Engineer: Which surface does the binder cover on this target, a DUF2267 domain-containing protein from unclassified Elusimicrobiota?

Analyst: A mostly helical face with adjoining loops, where nonpolar and aromatic side chains lie among charged ones. All structures and binding outcomes here are computed, not measured.

Engineer: The target sequence is MTESSQAHLFDKALAKTRHWLKEIELELGFNNPNDAYRALRAVLHAVRDRLPVKESAELAAQLPIMITGMYYSGWTPVNKPLKTKNLDEFMDTVAAQLPKGMDPLRITRGVIKVLERHVSAGEIKDVRRNFPEHLRQIWDEVPQYTR

The starting binder is SKEEEKEKKYLRSVLKGLQLKLRKLKKALEDEIYPYATDKQIAIIDKGHNDLVNQLQDVIDYFNAGGDLQKVRDLIEDHFKSVVQFFYDLFNLN

How do they fit together?

Analyst: The binder's first helix runs from the target's N79 and K80, past V53, A57 and I65, to L9 and K12. Its third helix lies against target residues including F10, Y72, W75 and V78.

Engineer: What does K21->H do in the binder's first helix?

Analyst: The modelled interaction gets stronger. Lysine rests against the target's Y72, and histidine keeps that contact while adding a hydrogen bond to it, though binder L20 loses touch with target K54. A compact, largely uncharged side chain may suit this aromatic neighbor better. This candidate becomes the current lead.

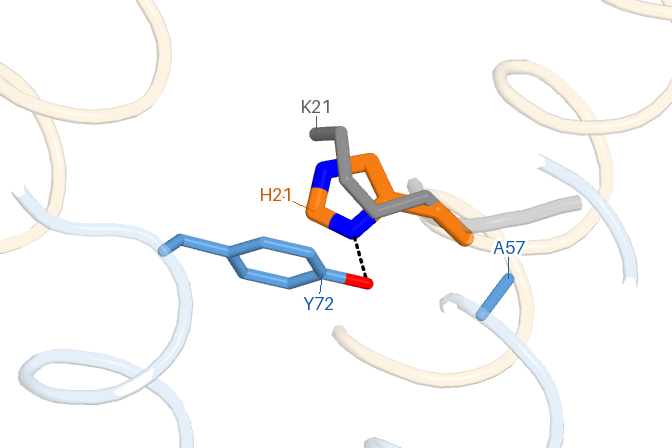
K21->H beside target A57 and Y72, with the old side chain in gray, the new one in orange and target residues in blue. These views use one predicted model apiece and draw its polar contacts as dashes; the text counts only contacts that most of the models share.

Engineer: And F80->Q, in the third helix?

Analyst: Predicted binding is about the same, so the current lead stands. Phenylalanine lies against the target's Y72, W75 and P77, and glutamine keeps the latter two. New contacts from binder Y10 to the target's P77 backbone and from binder L18 to W75 may make up the difference.

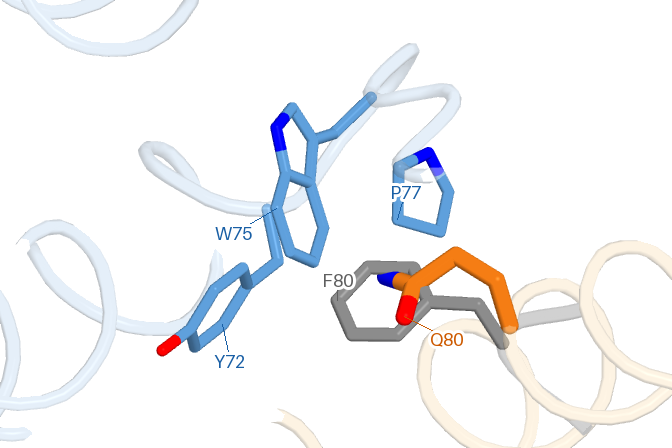
F80->Q with target Y72, W75 and P77.

Engineer: How does E32->L fare in the first helix?

Analyst: It brings a large predicted loss and is dropped. Glutamate forms a salt bridge with target K16, hydrogen-bonds to the I65 backbone and nestles against P64 and I65. Leucine keeps only nonpolar contact with I65, and binder D31 also loses its salt bridge to target K12. The likely cost is those polar links, which a hydrocarbon side chain cannot make.

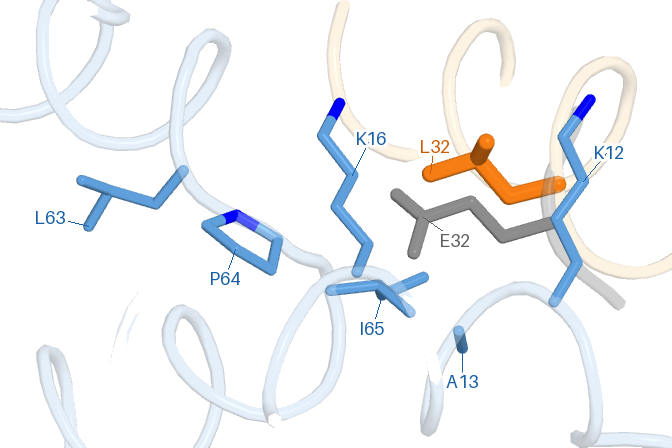
E32->L with target K12, K16, P64 and I65.

Engineer: What about A28->K, one helical turn earlier?

Analyst: That is computed to be favorable. Alanine touches only the target's I65. Lysine keeps that, leans on A61 and hydrogen-bonds to the backbone of A61 and L63, where carbonyl oxygens are natural partners for its amino group. These bonds seem to outweigh the loss of the salt bridges from binder D31 and E32 to target K12 and K16. The current lead now carries H21 and K28.

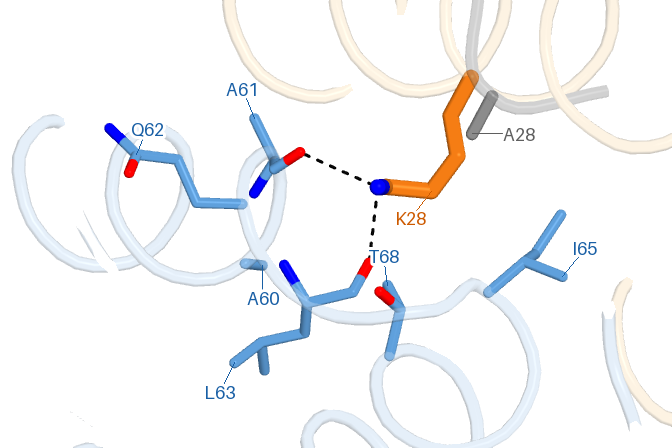
A28->K with target A61, L63 and I65.

Engineer: On that background, what does E32->F do?

Analyst: The modelled interaction gets weaker, so glutamate stays. In the current lead, E32 touches target I65 and bonds to its backbone, whereas phenylalanine finds no lasting contact. Both nonpolar replacements remove that hydrogen bond, which suggests it matters even without the salt bridge.

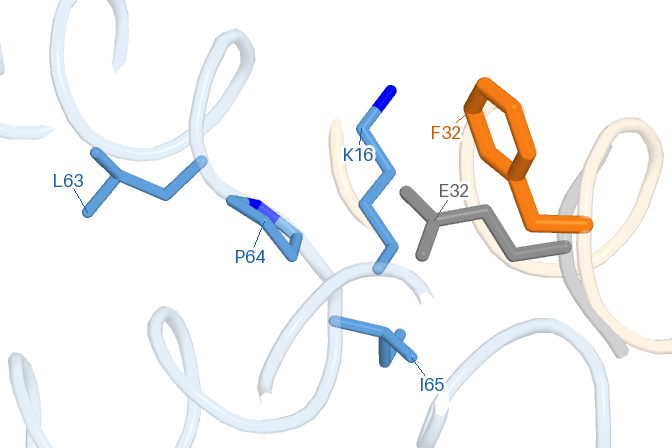
E32->F with target K16, P64 and I65.

Engineer: Does V84->K in the third helix change things?

Analyst: There is no clear predicted change, and it is not kept. Valine only grazes the target's Y72, and lysine brushes Y72, G74 and W75 just as lightly. Binder E32 regains its salt bridge to target K16, without evident benefit. Position 84 seems peripheral enough to tolerate a charge.

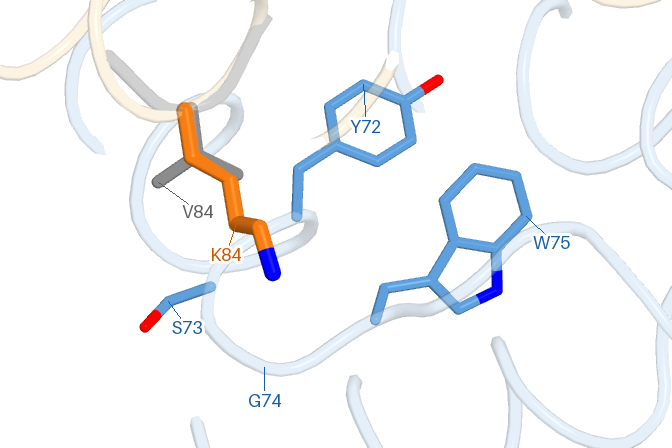
V84->K with target Y72, G74 and W75.

Engineer: And A37->V, in the loop after the first helix?

Analyst: That candidate is less likely to bind, by the model, and is set aside. Valine turns alanine's faint touch on target L9 into real packing, but binder I33, L90 and F91 all lose contact with target F10. The branched side chain may push this end of the binder out of position, trading a nonpolar cluster for a local gain.

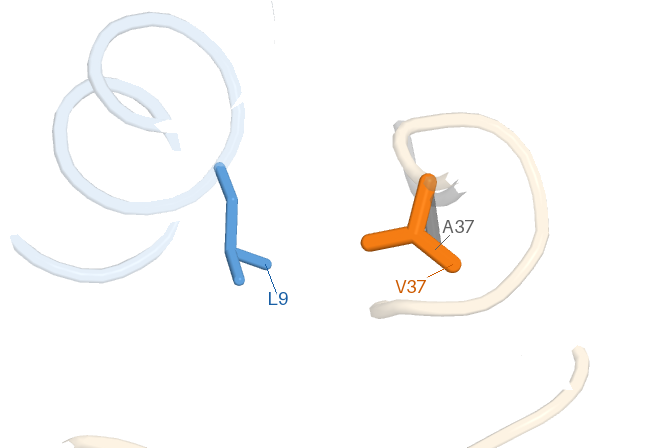
A37->V with target L9.

Engineer: What happens with Y10->I, early in the first helix?

Analyst: It is computed to be unfavorable, so tyrosine remains. Y10 hydrogen-bonds to the backbone of the target's N79 and K80. Isoleucine, shorter and without a hydroxyl, holds no stable contact, and binder R73 loses its bond to N79 too. Gains elsewhere, including the salt bridge from binder E32 to target K16, apparently cannot offset releasing this loop.

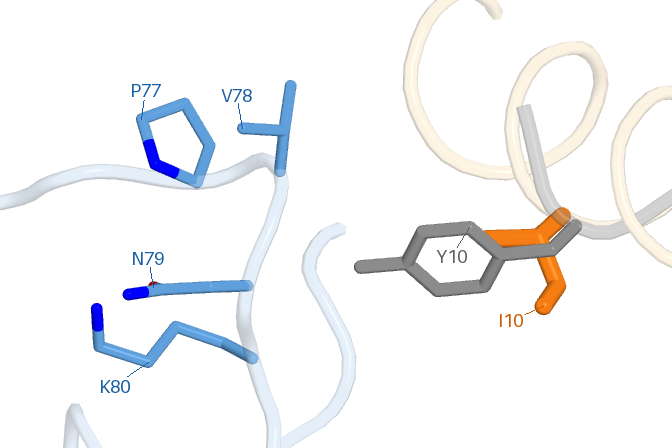
Y10->I with target N79 and K80.

Engineer: How about L29->M, in the same helix?

Analyst: The prediction is essentially level, and the current lead is unchanged. Leucine sits against target I65, while the more flexible methionine only skims it. That contact may contribute little, or the returning salt bridge between binder E32 and target K16 may compensate.

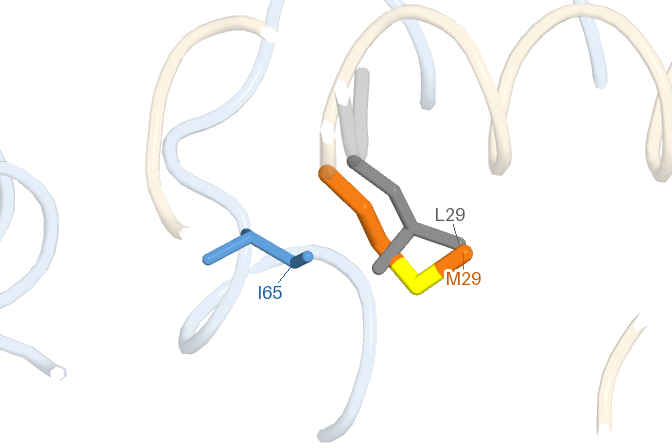
L29->M with target I65.

Engineer: What does L90->E do near the binder's C-terminus?

Analyst: It gives a predicted loss and is not adopted. Leucine presses on the target's F10, but glutamate hardly reaches F10 or Q6, and binder F91 loses target M66. A carboxylate probably suits this greasy patch poorly. Binder H21 gains contacts with the target's V53, S56 and A57, but they do not rescue the candidate.

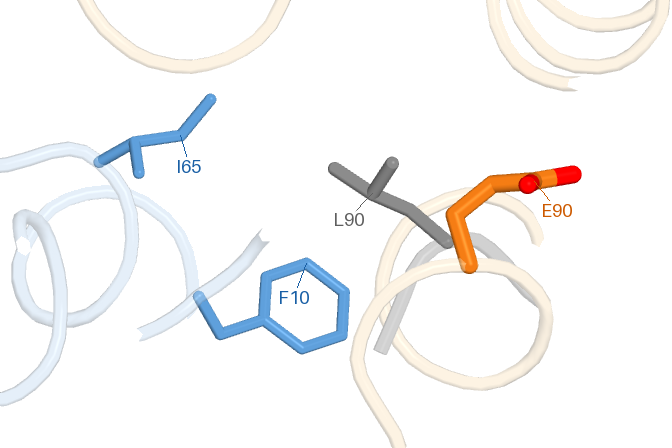
L90->E with target F10 and I65.

Engineer: Back at position 21, what comes of H21->M?

Analyst: The binder is more likely to bind, by the model. In the current lead, histidine touches target Y72 but no longer hydrogen-bonds to it. Methionine contacts both Y72 and A57, so a nonpolar side chain plausibly fits the space between them better. The current lead now carries M21 and K28.

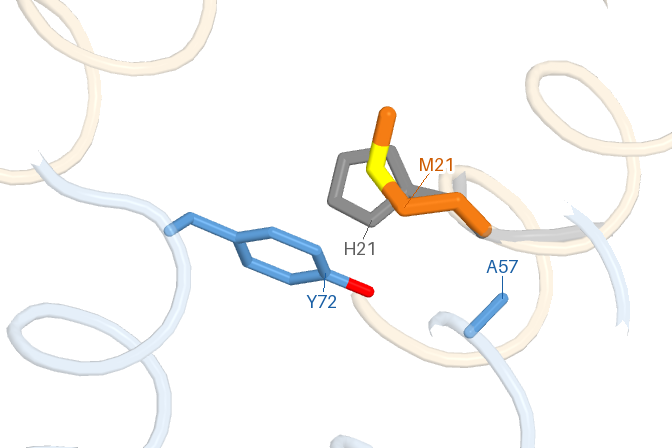
H21->M with target A57 and Y72.

Engineer: And Y36->D, at the end of the first helix?

Analyst: Modelled binding holds about steady, and tyrosine is retained. Its ring lies against the target's L9 and K12, whereas aspartate gives up that packing for a salt bridge with K12. The two ways of engaging this edge appear comparable.

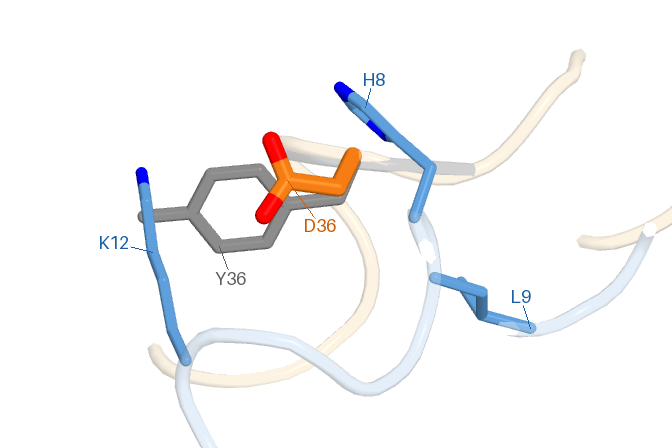
Y36->D with target L9 and K12.

Engineer: What about M21->V?

Analyst: It is computed to be roughly neutral, so methionine stays. Valine reaches the same target residues, A57 and Y72, while binder K28 and V84 pick up target T68 and S73. Nonpolar contact with both A57 and Y72 seems to count for more than side-chain length.

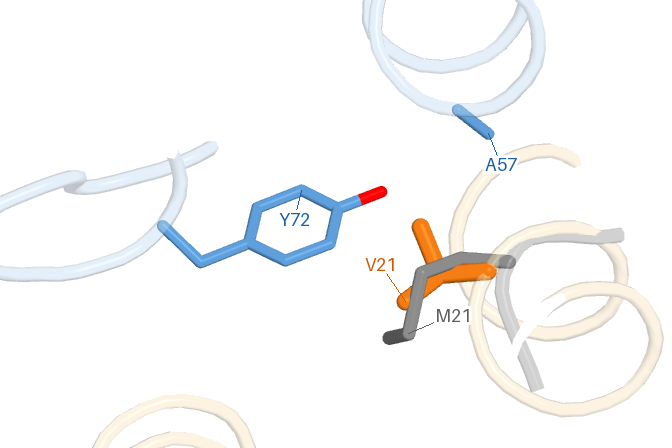
M21->V with target A57 and Y72.

Engineer: How does R73->Q fare in the third helix?

Analyst: The modelled interaction is much as before, and arginine is kept. It rests on target V78 and hydrogen-bonds to N79, while glutamine preserves only the V78 contact. That bond looks dispensable, which suggests the predicted loss with Y10->I owes more to the tyrosine's own bonds.

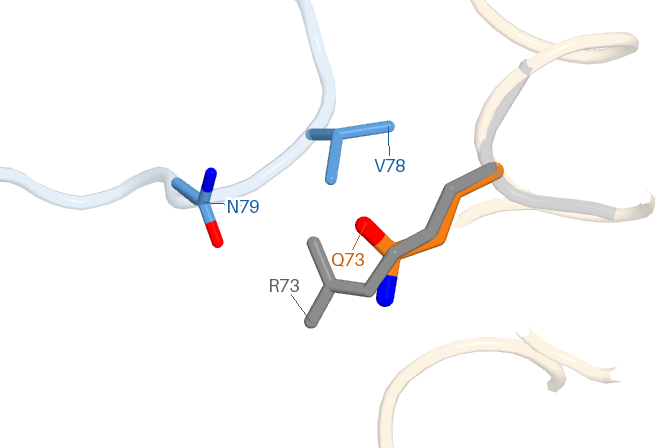
R73->Q with target V78 and N79.

Engineer: And Q41->H, in the second helix?

Analyst: It makes no appreciable predicted difference and is not carried forward. Glutamine lightly brushes the target's Q6 and L9, and histidine brushes only L9. Neither seems close enough to matter much.

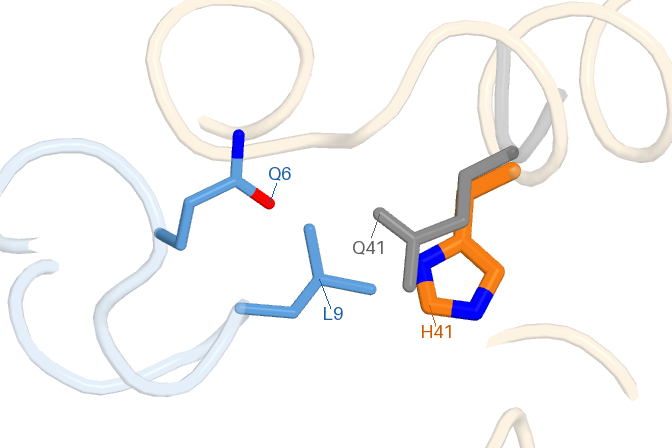
Q41->H with target Q6 and L9.

Engineer: Which design comes out best overall?

Analyst: The one with K21->M + A28->K relative to the start. It shows a large predicted gain, and its interface is modelled with confidence.

Its sequence is SKEEEKEKKYLRSVLKGLQLMLRKLKKKLEDEIYPYATDKQIAIIDKGHNDLVNQLQDVIDYFNAGGDLQKVRDLIEDHFKSVVQFFYDLFNLN

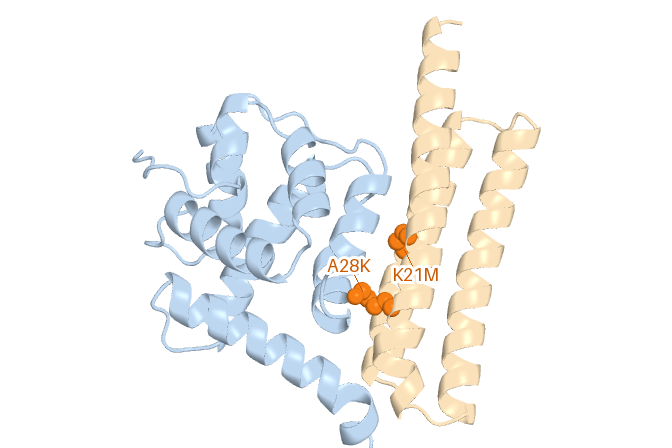
The whole final complex, with the target in pale blue, the binder in pale orange and the side chains that differ from the start as orange spheres.

Engineer: So what does this target want from a binder?

Analyst: The predictions favor polar side chains that reach the target's backbone: binder Y10 to N79 and K80, K28 to A61 and L63, and E32 to I65. They also favor nonpolar packing, with methionine or valine at binder position 21 against target A57 and Y72, and leucine at 90 joining binder I33 and F91 around target F10. Binder F87 covers the target's T68, G69 and Y72, though no substitution tests it.

Binder positions 29, 36, 41, 73, 80 and 84 each tolerate the one alternative tried, with no predicted gain. The predictions argue against nonpolar replacements at 10 or 32, a negative charge at 90, and added bulk at 37, where a new contact comes with the loss of the packing around target F10.